User: The target is uracil-DNA glycosylase from a Nitrospinota bacterium.

Target sequence: MADQPAILSKANGNLHANIVFVAEAPGRFGAGRTGIPFHGDKSGDNFETLLAHIGLTRKDVFITNAALCNPLENGNNRRPKTSEIKNCQPFLKKTLDLICPEVVVTLGSTGLQAINLILGTRYQLKDRVAQPLTTPGFILFPLYHPSPRVTNWMRPLAQQKKDFKKIPRSTGE

Starting minibinder: QSKEEEQKELERLMKQQSPAAQRLLKRFERALKEYKDSSDPEDEQLEDDLLDAGDDVMDEAERDGTEEPIEKIVKLMMRYYMQ

The predicted pose of the binder on its target:
């Protein structure tokens, strides 16, 4: 039947993208209603603004979540538990292996935690924001989440625009 | 100098606020400090506490009609602790 279509579909963007964004979970910041990451809410509007700031659109990148394999019909948005992130690790790793991006950008501490689990690292967002980190297979680039709560209280949108400008880009782009 | 000037401005602005707003602003400031000082990348509660504290400050500002001065104070705190 549906052999993981929500994980590796065109709704997530370009399957050959050089940049993969890893966010927290579907539905917490918009994707759960539409199945399209960052669609139908204010976080998605901010994300599109940030992409546009560096000349990109959703079609240029691939967007996925740390907890994509978990139930999506939660009526209450919540942060995924560590056990849920660990349970989804094989699916996230498979996604990265299939796309083979040059850069993995994490959006929020939960996305960074998911990559830490794959790599066996303990990077902290507040210490590593907008700093390229060399890893086996890709450059890791931790960023704050574009949600309005985060832009209000942790990382203003103006600063996030500066952060996006620092995302490592391939030559010719 | 610049950091010292920011601290003086913050203290001045804080003292102009109601006792209720001052208590909520101090809670937000503490949450910023705890977030900044944490060495545990998996401590999800610190982020949630910070976001909740910010929302509570702004809810009080909306009730009091003091959004503009409160936003100025919050921006100074964020700059002091997060930058």
């Amino acid at each position: 039947m549906a052999d993981q279509p929500a994980i590796l579909s065109k709704a997530n963007g370009n399957l050959h993208a050089n940049i993969v964004f890893v966010a927290e979970a579907p539905g917490r910041f918009g994707a759960g209603r539409t199945g399209i990451p960052f669609h139908g809410d204010k976080s998605g509007d901010n994300f599109e603004t940030l992409l546009a700031h560096i000349g990109l659109t959703r079609k240029d990148v691939f967007i996925t979540n740390a907890a994509l394999c978990n139930p999506l019909e939660n009526g209450n948005n919540r942060r995924p538990k560590t056990s849920e992130i660990k349970n989804c690790q094989p699916f996230l790793k498979k996604t990265l292996d299939l796309i083979c991006p040059e850069v993995v950008v994490t959006l929020g501490s939960t996305g960074l935690q998911a990559i830490n689990l794959i790599l066996g690292t303990r990077y902290q967002l507040k210490d590593r924001v907008a700093q390229p980190l060399t890893t086996p297979g890709f450059i890791l680039f931790p960023l704050y989440h574009p949600s309005p709560r985060v832009t209000n209280w942790m990382r203003p949108l103006a600063q996030q625009k500066k952060d996006f400008k620092k995302i490592p880009r391939s030559t010719g782009e | 100098q610049s950091k010292e000037e920011e601290q003086k401005e913050l203290e001045r602005l804080m003292k102009q606020q109601s006792p209720a707003a001052q208590r909520l602003l101090k809670r937000f400031e503490r949450a910023l400090k705890e977030y900044k000082d944490s060495s545990d990348p998996e401590d999800e509660q610190l982020e949630d506490d910070l976001l909740d504290a910010g929302d509570d400050v702004m809810d009080e500002a909306e009730r009091d009609g003091t959004e503009e001065p409160i936003e100025k104070i919050v921006k100074l705190m964020m700059r002091y602790y997060m930058q």

All structures and binding outcomes discussed here are computed, not measured. What does D52Y do to the binder?

Advisor: This candidate is predicted to bind far more weakly. Asp52, in the binder's third helix, forms a salt bridge with target Arg149, and tyrosine replaces its charge with a bulky neutral ring. Losing that pairing is a plausible cause, though the mutant cannot be placed reliably on the target. The starting sequence remains the working design.

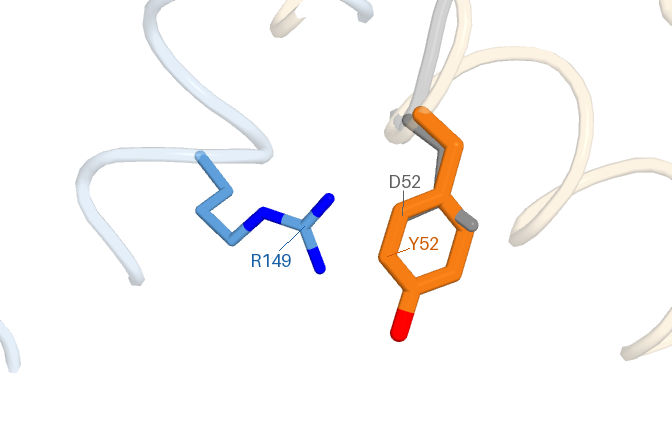
D52Y is overlaid on the starting pose beside target Arg149, with the old side chain gray, the new one orange and the target blue. In every panel, a dashed line is a polar contact in that particular model; the text counts only contacts that most of the models share.

User: What about Y35F+E47S+G54M+M82I?

Advisor: The modelled interaction gets much weaker, so the set is dropped. Binder Tyr35 loses the hydroxyl available for its hydrogen bond to target Tyr144. Binder Glu47, which pairs with target Arg79 and hydrogen-bonds to Ser109, becomes short and neutral. Binder Gly54 and Met82 only graze the target beforehand. No trustworthy pose emerges, and no single mutation can be blamed.

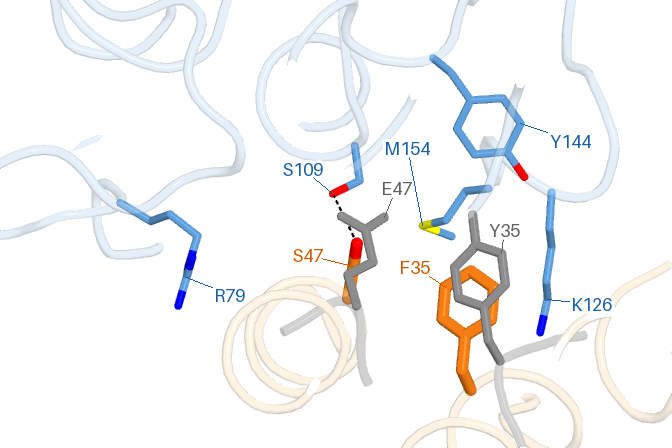
Y35F and E47S are shown with target Arg79, Ser109, Lys126, Tyr144 and Met154.

User: How does E44L fare?

Advisor: It is predicted to bind more tightly and becomes the working design. Glu44, in the binder's third helix, rests against target Arg79 without forming a salt bridge. Leucine keeps that contact and also reaches target Ser109. The position seems to reward nonpolar packing more than charge, even beside an arginine.

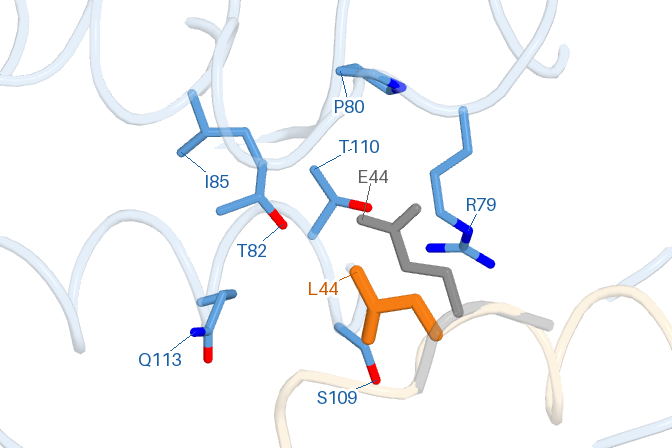
E44L is shown among target residues including Arg79, Ser109 and Thr110.

User: And P41Y+L44E+D48V+G54M?

Advisor: That combination is far inferior by the score and is set aside. In the working design, the binder's loop residue Pro41 lies against target Arg122 and Gln124, while binder Asp48 pairs with target Arg28 and Arg79. The candidate replaces both, undoes Leu44 and adds bulk at binder position 54, near target Trp153. Any of these could hurt, but the new contacts are too uncertain to read.

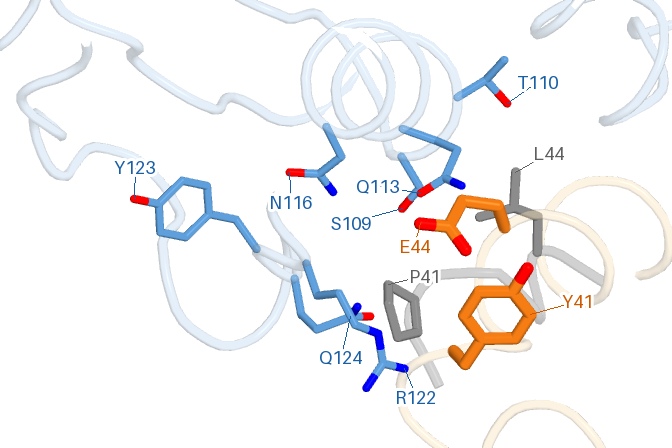
P41Y and L44E appear with target residues including Ser109, Arg122 and Gln124.

User: What happens with S38P+S39Y+L44W+L51Q?

Advisor: It is computed to be highly unfavorable, and nothing carries forward. The backbone of binder Ser38 hydrogen-bonds to target Gln124 and Lys126, an arrangement that proline, lacking an amide hydrogen, could disrupt. Binder Leu51 nestles against target Arg149, Trp153 and Met154, where glutamine may be too polar. The other two mutations add large rings. Without a dependable pose, these effects remain conjecture.

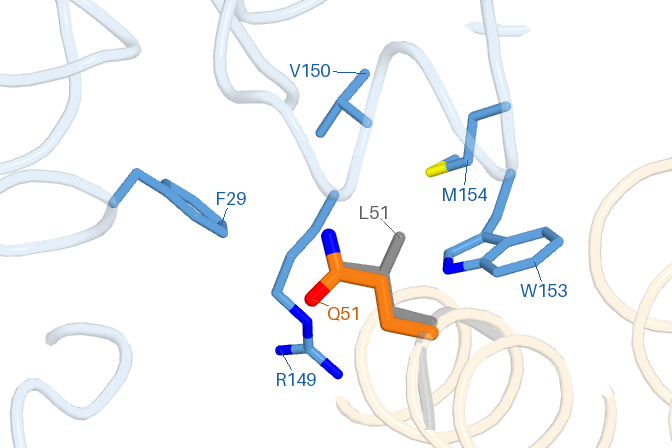
L51Q is overlaid on the working design's pose near target Arg149, Trp153 and Met154.

User: What does D55N do?

Advisor: Predicted binding is about the same, so Asp55 stays. In the binder's third helix, it forms a salt bridge with target Arg149 and a hydrogen bond with Trp153. Asparagine instead hydrogen-bonds to target Asn152 and the Arg149 backbone. Among other shifts, binder Asp48 picks up a salt bridge with that arginine, which may offset the lost one.

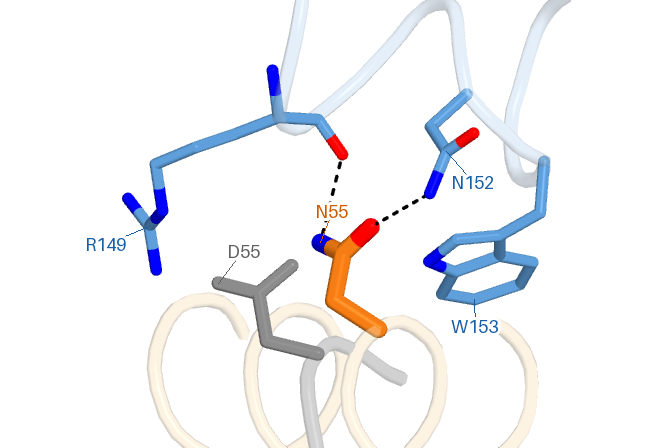
D55N is shown with target Arg149, Asn152 and Trp153.

User: How about D48W?

Advisor: The modelled interaction gets weaker, and Asp48 is retained. This binder residue trades its salt bridges with target Arg28 and Arg79 for packing against Glu24 and Arg79. Binder Leu44 and Glu47 also lose their contacts with target Arg79, although binder Asp52 gains a salt bridge to it. The large ring appears to disturb the network around that arginine more than its packing repays.

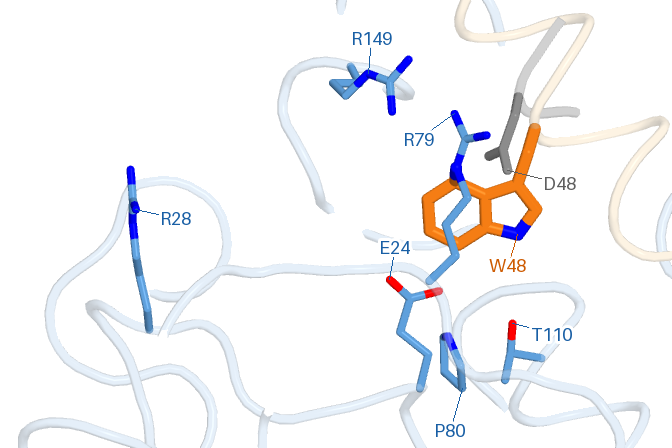
D48W is shown among target residues including Glu24, Arg28 and Arg79.

User: What comes of K36A+L50P+L51I+V74M?

Advisor: This candidate is predicted to bind much more weakly and is discarded. Beforehand, binder Leu50, Leu51 and Val74 together cover target Trp153 and Met154, and binder Lys36 bonds to target Lys126 through its backbone. Proline inside the third helix is a natural suspect because it tends to break helices. However, it is not tested alone, and the candidate has no settled placement.

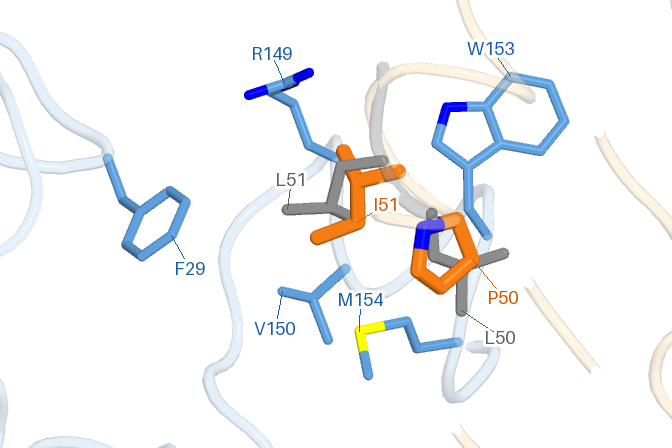
L51I and L50P are overlaid on the working design's pose near target Arg149, Trp153 and Met154.

User: And K36F?

Advisor: By the score it is essentially level with the working design, which keeps Lys36. This position in the binder's second helix hydrogen-bonds to target Lys126 through its backbone, and phenylalanine preserves the bond while adding packing on the same lysine. Nearby, binder Tyr35 loses its contacts with target Tyr144 and Met154, so gains and losses may cancel.

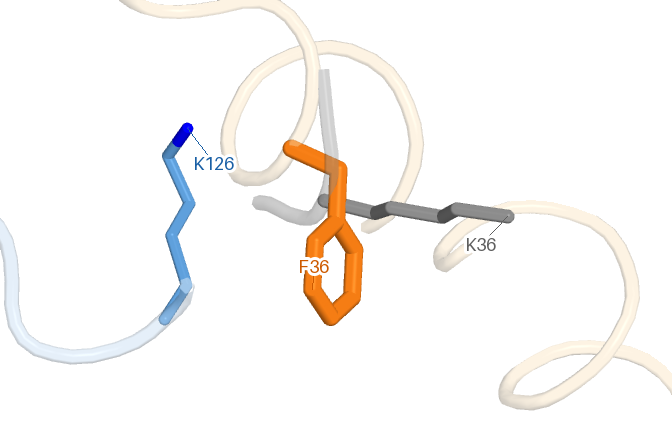
K36F is shown beside target Lys126.

User: What is the result of K36E+P41D+E47D+D48Q?

Advisor: The set is computed to be strongly unfavorable and is not kept. It alters two binder acids that pair with target Arg79, shortening Glu47 and neutralizing Asp48. It also removes the loop's rigid Pro41 and reverses the charge at binder position 36. Acids may need precise placement here, since extra negative charge does not rescue the set, but there is no reliable structure to confirm that.

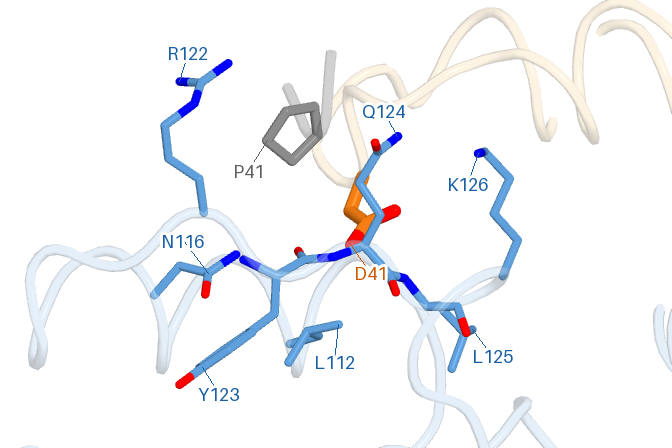
P41D is overlaid on the working design's pose near target Arg122, Tyr123 and Gln124.

User: How does S39E+P41A+L51Y+D55E compare?

Advisor: It is far inferior by the score, leaving the working design unchanged. Alanine offers target Arg122 and Gln124 less surface than binder Pro41 does, and tyrosine may crowd the site of binder Leu51. The acid facing target Arg149 grows longer, and the binder's marginal Ser39 gains a charge. How this candidate would sit is unclear, so the cause stays open.

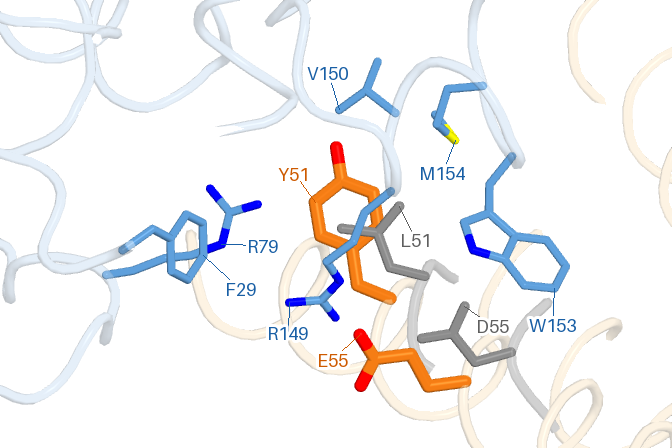
L51Y and D55E appear with target residues including Arg149, Trp153 and Met154.

User: What about L46A+E71Y+K75R+M78L?

Advisor: The modelled interaction gets stronger, and all four mutations join the working design. In the binder's fourth helix, Glu71 and Lys75 have no lasting contact with the target. Now Tyr71 lies against target Trp153, while Arg75 hydrogen-bonds to the backbone of target Trp153 and Met154 and touches Pro156.

Binder Leu78 keeps only the Trp153 contact, whereas Met78 also reaches target Asn152, Met154 and Pro156. Binder position 46 stays out of steady contact. Elsewhere, binder Ser39 gains a backbone bond to target Arg122, and binder Tyr35 loses its bond to target Tyr144. The new ring and the arginine's hydrogen bonds plausibly drive the gain, but no candidate separates their contributions.

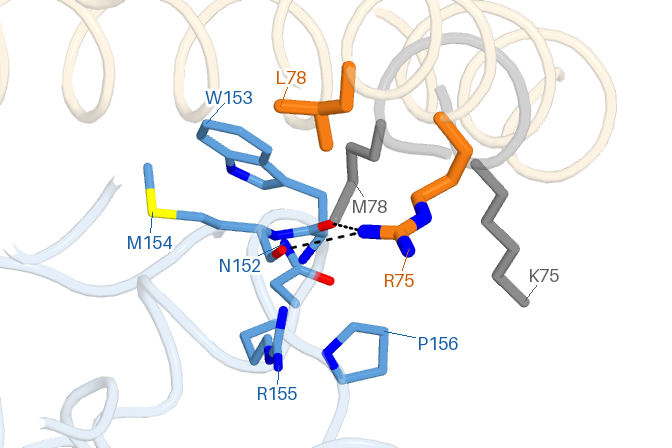
M78L and K75R are shown along target Asn152 through Pro156.

User: What does F28K+Y35I+P41T+R75I do?

Advisor: It is predicted to bind far more weakly and is dropped. Isoleucine cannot supply the side-chain hydrogen bonds of binder Arg75, and lysine replaces the ring that binder Phe28 sets against target Trp153. Binder Tyr35 and Pro41 also lose the shapes they present to target Lys126, Arg122 and Gln124. With no credible pose, the damage cannot be apportioned.

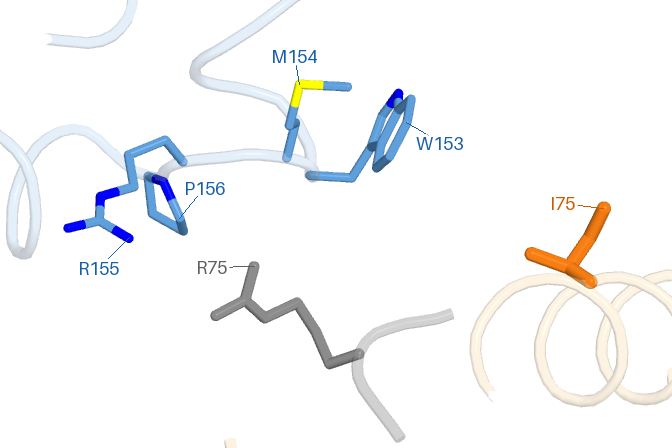
R75I is overlaid on the working design's pose beside target Trp153 through Pro156.

User: And L51E?

Advisor: This mutation is computed to be very unfavorable, so Leu51 stays. The binder's leucine packs against target Arg149 and Met154, with a backbone hydrogen bond to that arginine. Glutamate instead forms salt bridges with target Arg79 and Arg149 and touches Thr151, while binder Arg75 loses its bond to target Met154. Apparently the new ion pairs cannot repay the lost packing and the cost of taking a charge out of water.

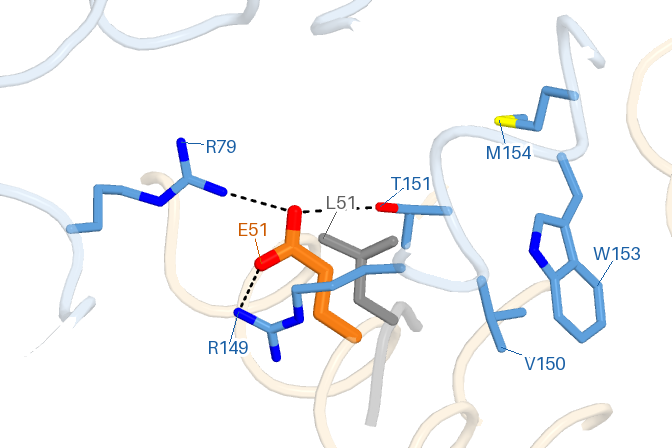
L51E is shown among target residues including Arg79, Arg149, Thr151 and Met154.

User: How does D55W fare?

Advisor: The modelled interaction becomes much weaker, and Asp55 remains. Tryptophan touches target Phe38, Pro148 and Arg149 but gives up the salt bridge. Binder Arg75 also loses its hold on target Met154 and Pro156, and binder Ser38 its bond to target Gln124. Since neutral asparagine is tolerated here in an earlier working design, bulk that shifts the interface is a likelier cause than lost charge alone.

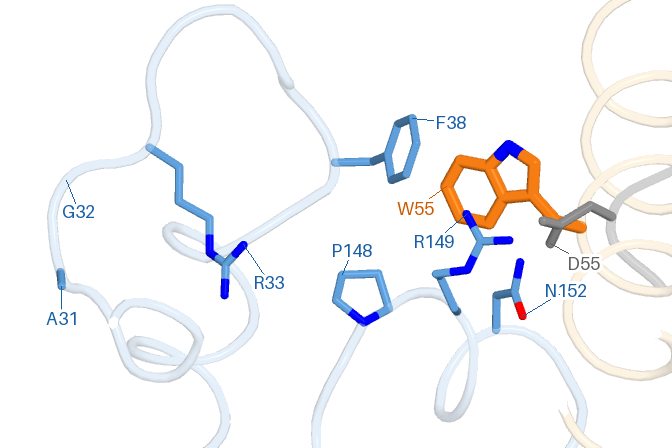
D55W is shown among target residues including Phe38, Pro148 and Arg149.

User: Which design comes out best overall?

Advisor: The one carrying E44L+L46A+E71Y+K75R+M78L. It is predicted to bind far more tightly than the start, with a confidently modelled interface.

Final sequence: QSKEEEQKELERLMKQQSPAAQRLLKRFERALKEYKDSSDPEDLQAEDDLLDAGDDVMDEAERDGTEEPIYKIVRLMLRYYMQ

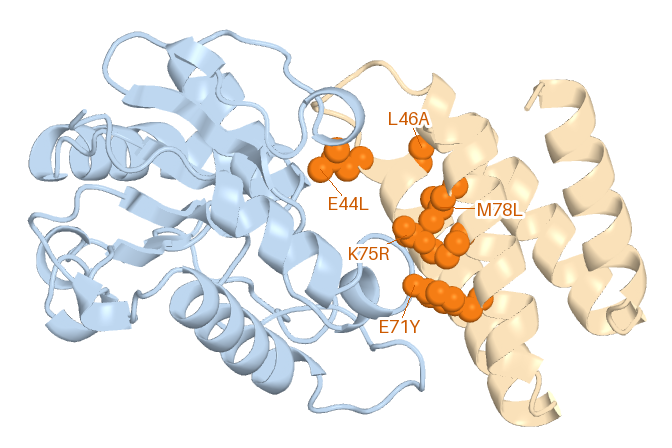
The final complex shows the target in pale blue and the binder in pale orange, with side chains that differ from the start as orange spheres.

User: What does this target want from a binder?

Advisor: The predictions favor nonpolar and aromatic side chains around target Trp153 and Met154, supplied by binder Phe28, Leu50, Leu51, Met58, Tyr71, Val74 and Leu78, with binder Arg75 bonding to the backbone there. They favor acids at binder positions 47 and 48 facing target Arg79, with leucine at 44 alongside. Facing target Arg149, they favor aspartate at binder position 52 and a small polar residue, aspartate or asparagine, at 55. The binder's stretch from 36 to 41 holds target Arg122, Gln124 and Lys126 through backbone bonds, a salt bridge from Asp40 and packing from Pro41.

The clearest things to avoid are large aromatics at binder positions 48, 52 and 55, and an acid at 51, even when it adds salt bridges. Replacing Pro41 or putting proline in the third helix also looks risky, though that evidence comes only from combined mutations.